# Designing a minibinder for a hemerythrin-like protein

The target is a hemerythrin-like domain-containing protein from Actinomycetes, or possibly one domain of it. Its site spans several helices and an adjoining loop.

Target sequence: MKDHSENTLRAAIKSLRDTVTPAVDPSDPQAAEQLRLTIDFLEFLRTRLYDVHARHRYELEHQMVVARSLLKDAHQVSDRVGDAMIRALSTAAAAHADAATHTRDLQAASDALWGSVRTLVREAAAAPEAVQERISTSILSGMEPLVELESAWYLPFGFEPDPESVTPLADLWSTPSGTAS

Starting binder, 92 residues: MIIIDSFEEFFEKIREKLSSGNPIKYKIVDFFLDKKIKKFEHLLEKLENSEIFWKAIKRGRKGGDKTSVPSYFDPLDILFQILINDLLKFVD

All structures and changes in binding here are computed, not measured. Each mutant edits the binder and is compared with the baseline, the best design so far.

## Mutant 1

Problem: What do threonine in place of Lys27 and arginine in place of Lys36 do in helix 2?

Solution: The predicted effect is strongly negative, with no reliable pose. Lys27 forms a salt bridge with the target's Glu133, which short, neutral threonine presumably cannot replace. Lys36 only grazes the target's Val147.

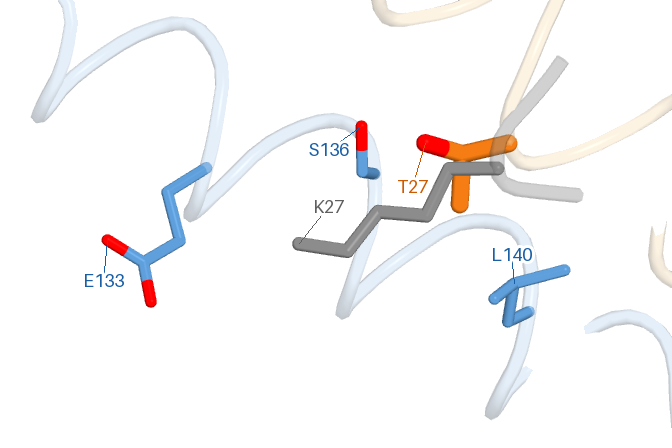
Threonine in place of Lys27, with old side chain gray, new orange, and the target's Glu133, Ser136 and Leu140 blue. Each close-up shows one of several predicted models, with close polar atoms joined by dashes; only those that persist from model to model count as bonds in the text.

## Mutant 2

Problem: What about valine in place of Ile28 (helix 2) and histidine in place of Gln81 (helix 5)?

Solution: Binding is less likely, by the model. Ile28 rests against the target's Ile139 and Leu140, which the shorter valine hardly reaches. Histidine loses glutamine's contact with the target's Tyr154. Either loss could matter.

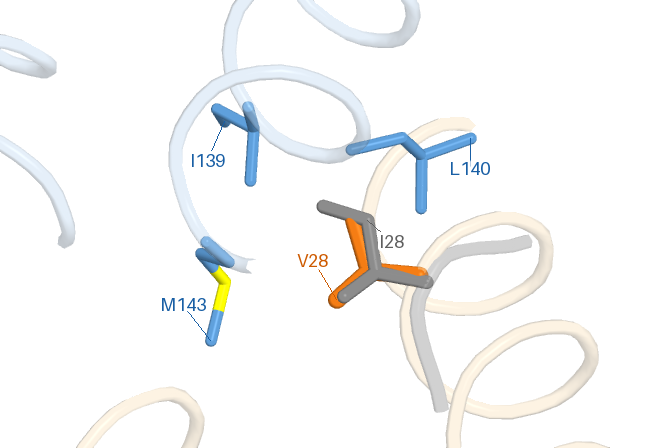
Valine in place of Ile28, by the target's Ile139, Leu140 and Met143.

## Mutant 3

Problem: How do valine in place of Ile24 (helix 2) and methionine in place of loop residue Phe40 fare?

Solution: The predicted effect is negative. Valine keeps the target's Val121 and Gln132 but loses Ala124 and Ile135. Methionine gives up phenylalanine's hold on the target's Phe159, Glu160 and Pro161, suggesting that this loop prefers a flat ring.

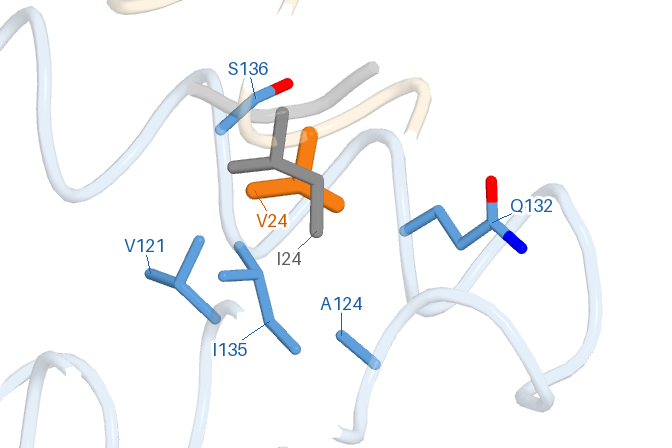
Valine in place of Ile24, by the target's Val121, Ala124, Gln132 and Ile135.

## Mutant 4

Problem: What follows from lysine in place of Ile82 and glutamate in place of Lys89, both in helix 5?

Solution: This mutant is more likely to bind, by the model, and becomes the baseline. Lys82 keeps the target's Tyr154, loses Phe159 and pairs with Glu150, despite the like-charged Arg55 nearby. Glu89 trades a salt bridge with the target's Glu59 for one with Arg118, and lies against Trp114. Both new charge pairs may help.

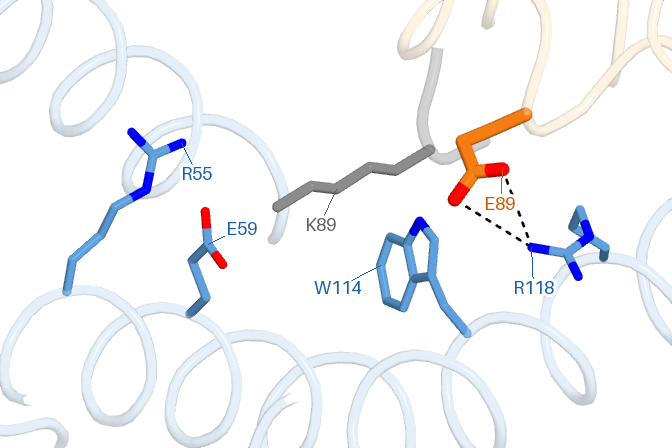
Glutamate in place of Lys89, by the target's Glu59, Trp114 and Arg118.

## Mutant 5

Problem: What happens with leucine in place of loop residue Phe73 and asparagine in place of Glu89?

Solution: The model finds binding less likely. The smaller leucine keeps the target's Leu37 and Phe41 but loses Thr38. Neutral asparagine makes backbone hydrogen bonds but drops the salt bridge with the target's Arg118. Both losses are plausible causes.

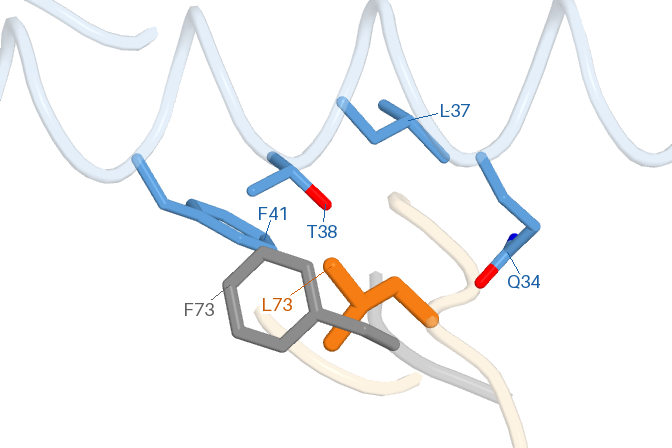
Leucine in place of Phe73, by the target's Leu37, Thr38 and Phe41.

## Mutant 6

Problem: How does phenylalanine in place of both Lys36 and loop residue Tyr72 perform?

Solution: Its predicted effect is negative. In this baseline, Lys36 pairs with the target's Glu150, whereas Phe36 makes no lasting contact. Lacking a hydroxyl, Phe72 loses the hydrogen bond to the target's Glu33 and touches only Gln34.

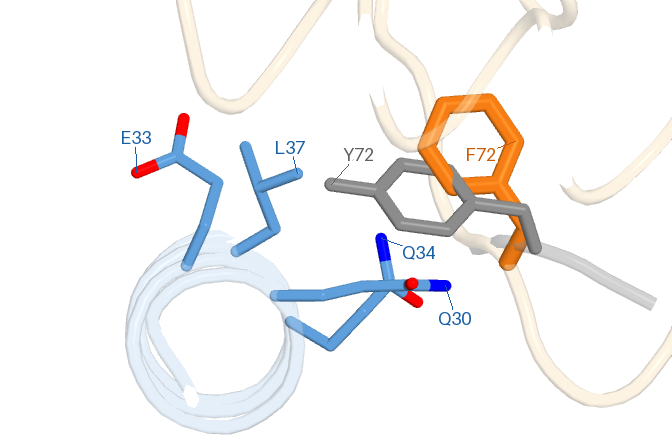
Phenylalanine in place of Tyr72, by the target's Gln30, Glu33, Gln34 and Leu37.

## Mutant 7

Problem: What do methionine in place of Ile24 and glutamate in place of Lys27 bring?

Solution: Binding becomes far less likely, by the model, which settles on no dependable pose. Glutamate would face the target's Glu133 with a like charge, probably repelling it. The longer methionine may also fit poorly by the target's Val121.

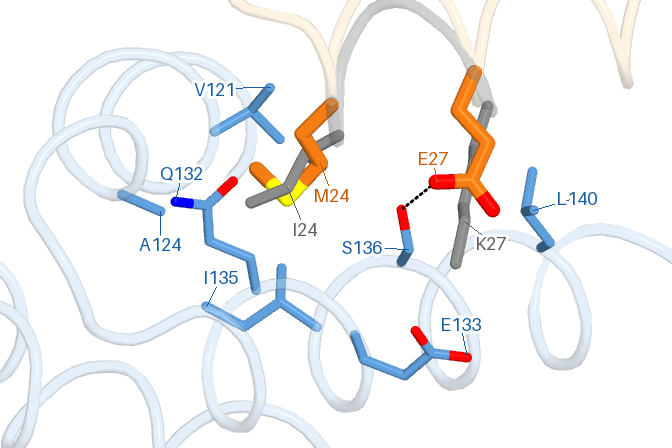
Methionine and glutamate in place of Ile24 and Lys27, by the target's Val121 and Glu133.

## Mutant 8

Problem: What about proline in place of Ile24 and glutamine in place of Lys35, both in helix 2?

Solution: The predicted effect is large and negative, and the pose is uncertain. Lys35 only brushes the target's Glu144 and Val147, so suspicion falls on proline, which may distort the helix and lose isoleucine's packing.

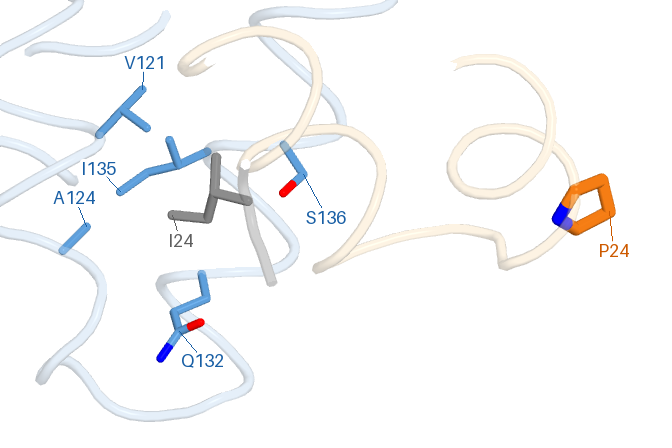
Proline in place of Ile24, overlaid on the earlier pose by the target's Val121, Ala124 and Ile135.

## Mutant 9

Problem: How do leucine in place of Phe32 (helix 2) and aspartate in place of Tyr72 fare?

Solution: The pair is less likely to bind, by the model. Leucine still meets the target's Met143. Short, acidic aspartate loses all of tyrosine's contacts, including its bond to the target's acidic Glu33, making it the likelier cause.

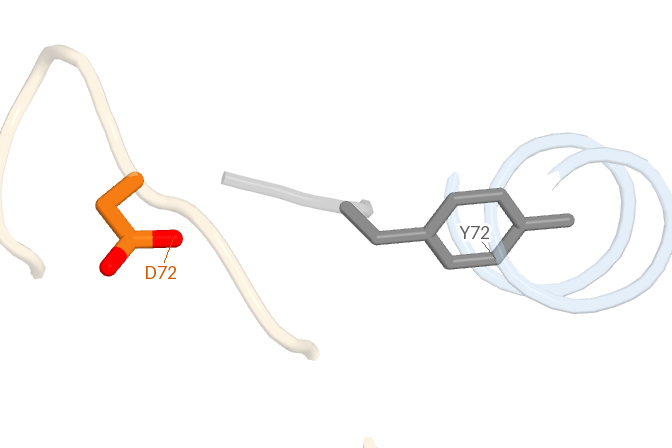
Aspartate in place of Tyr72, with the old binder overlaid on the new pose and no target residue close enough to draw.

## Mutant 10

Problem: What comes of tyrosine in place of Ile24 and isoleucine in place of Lys25?

Solution: The model rates binding much less likely and offers no trustworthy pose. Lys25 has little contact to lose. Tyrosine may be too bulky for isoleucine's niche among the target's Val121, Ala124, Gln132 and Ile135.

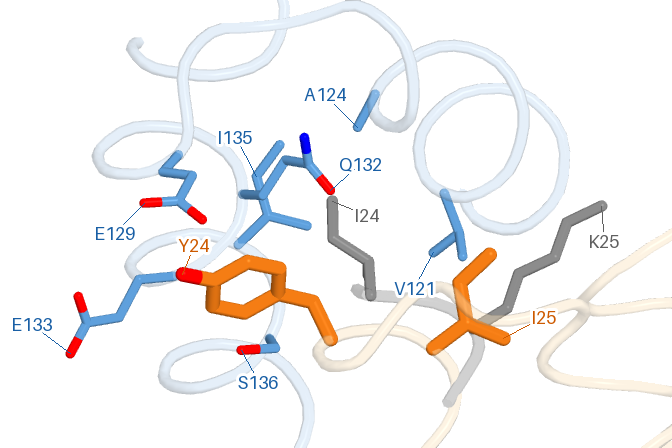
Tyrosine and isoleucine in place of Ile24 and Lys25, by the target's Val121, Gln132 and Ile135.

## Mutant 11

Problem: What happens with valine in place of Ile24 and phenylalanine in place of Ile52 (helix 4)?

Solution: The predicted effect is positive, and both edits enter the baseline. Valine keeps the target's Val121, Ala124 and Gln132, while neither residue at 52 steadily touches the target. The contacts do not explain the gain, but valine's acceptance here points to the Phe40 edit in mutant 3.

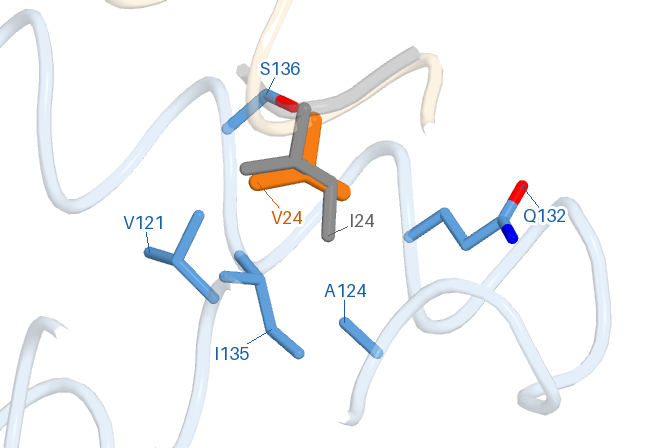
Valine in place of Ile24, by the target's Val121, Ala124 and Gln132.

## Mutant 12

Problem: What do isoleucine in place of Leu43 (helix 3) and histidine in place of Phe80 (helix 5) do?

Solution: By the model, binding is far less likely. Isoleucine loses leucine's contact with the target's Phe159, and the binder's Phe40 slips off the target's Glu160 and Pro161. Position 80 makes no regular target contact, so histidine may disturb the binder's own packing.

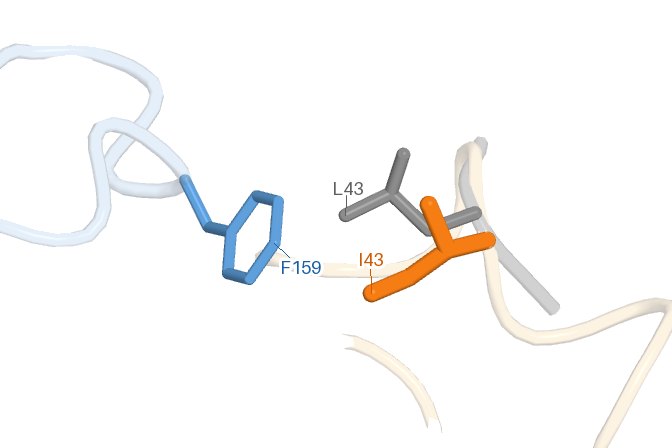
Isoleucine in place of Leu43, by the target's Phe159.

## Mutant 13

Problem: How about tyrosine in place of loop residue Lys39 and leucine in place of Tyr72?

Solution: A strongly negative effect is predicted. Tyr39 hydrogen-bonds to the target's Glu160 but loses lysine's salt bridge there and its bond to Ser151. The binder's Phe40 also leaves the target's loop. Leu72 retains the target's Gln34, so position 39 looks more responsible.

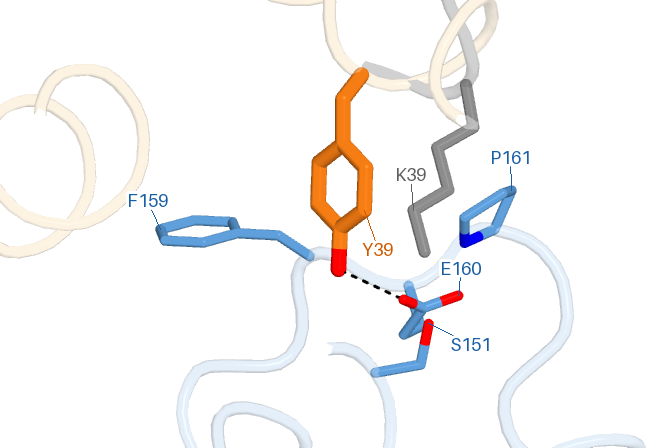
Tyrosine in place of Lys39, by the target's Ser151, Phe159, Glu160 and Pro161.

## Mutant 14

Problem: What follows from tyrosine in place of Phe73 and tryptophan in place of Pro75 (helix 5)?

Solution: This mutant is much less likely to bind, by the model. Tryptophan spreads over more of the target, but Tyr73 loses the target's Gln34, Leu37, Thr38 and Phe41. The large indole may crowd it out, or the added hydroxyl may not fit.

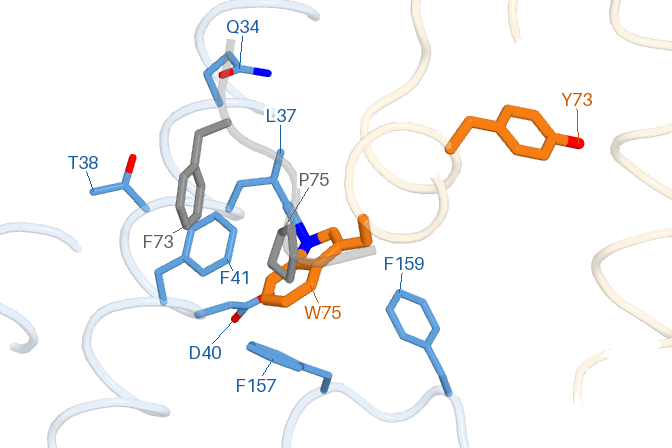
Tyrosine and tryptophan in place of Phe73 and Pro75, by the target's Leu37, Phe41 and Phe157.

## Mutant 15

Problem: How do glutamine in place of loop residue Asn22 and arginine in place of Lys27 perform?

Solution: The predicted effect is roughly neutral, so the baseline stays. Glutamine loses asparagine's hydrogen bonds to the target's backbone at Val121 and Arg122. Arginine exchanges the salt bridge with the target's Glu133 for hydrogen bonds to Ser136 and Thr137. That bridge therefore seems dispensable if a long, basic side chain remains.

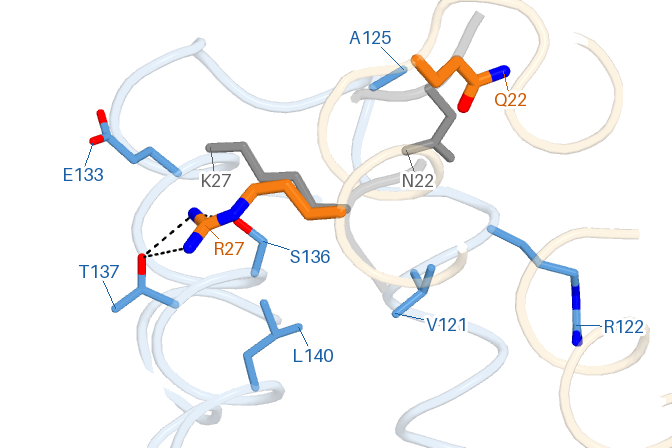
Glutamine and arginine in place of Asn22 and Lys27, by the target's Arg122, Glu133, Ser136 and Thr137.

## Mutant 16

Problem: What about glutamate in place of Gly21 (helix 1) and lysine in place of Pro23 (helix 2)?

Solution: Binding is more likely, by the model, and both edits are kept. Lysine replaces proline's contact with the target's Gln132 with a salt bridge to Glu129, a plausible source of the gain. Glu21 merely skims the target's Ala125.

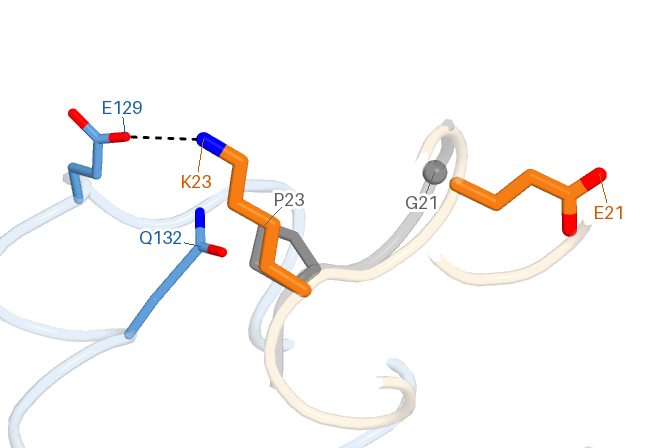
Glutamate and lysine in place of Gly21 and Pro23, by the target's Glu129 and Gln132.

## Mutant 17

Problem: On this baseline, what do isoleucine in place of Leu43 and histidine in place of Phe80 do?

Solution: The predicted effect is again strongly negative. Isoleucine keeps the target's Phe159 this time, so losing that contact cannot explain both results. Disturbed packing within the binder remains a possibility.

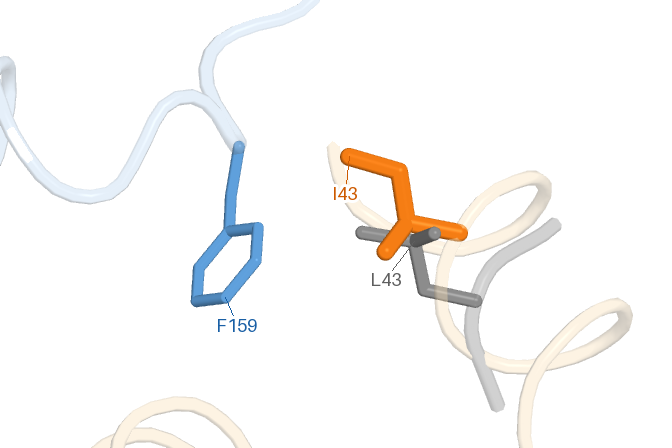
Isoleucine in place of Leu43, beside the target's Phe159.

## Mutant 18

Problem: What happens with isoleucine in place of Leu43 and alanine in place of Leu79 (helix 5)?

Solution: The model makes this mutant less likely to bind. Isoleucine loses the target's Phe159, and alanine is probably too small to follow Leu79 against the target's Tyr154, Phe157 and Phe159. The two effects cannot be separated.

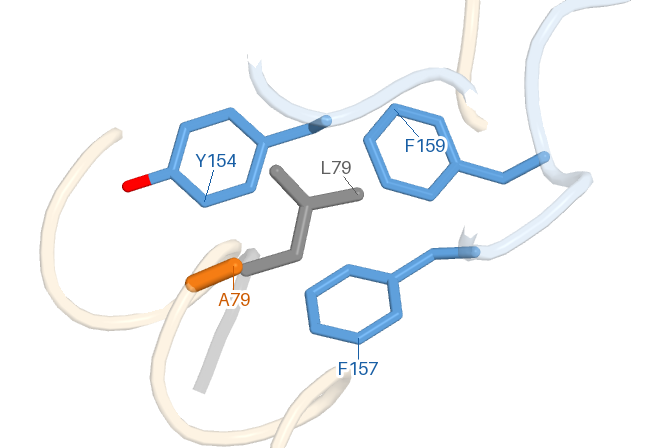
Alanine in place of Leu79, by the target's Tyr154, Phe157 and Phe159.

## What the target wants

The best design is mutant 16, carrying Glu21, Lys23, Val24, Phe52, Lys82 and Glu89. By the model, it is far more likely to bind than the start and has a confident interface.

Final sequence: MIIIDSFEEFFEKIREKLSSENKVKYKIVDFFLDKKIKKFEHLLEKLENSEFFWKAIKRGRKGGDKTSVPSYFDPLDILFQKLINDLLEFVD

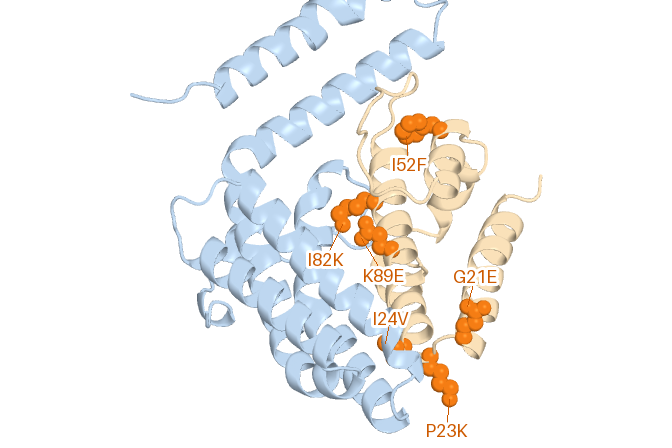
The final complex, target pale blue and binder pale orange, with changed side chains as orange spheres.

Since the edits come in pairs, single-position preferences are inferences. The predictions favor compact, branched hydrophobics at binder positions 24 and 28, by the target's Val121. They favor Phe40, Leu43 and Leu79 around the target's Phe159, and Phe73 and Pro75 against the target's Leu37.

Around these patches, they favor complementary charges: lysines at binder positions 23, 36, 39 and 82 for the target's Glu129, Glu150 and Glu160, lysine or arginine at 27, and glutamate at 89 for the target's Arg118.

The predictions argue against large residues or proline at binder position 24, threonine or glutamate at 27, added bulk at 73 and 75, and replacing Tyr72, Phe80 or the side chains gripping the target's Phe159 loop.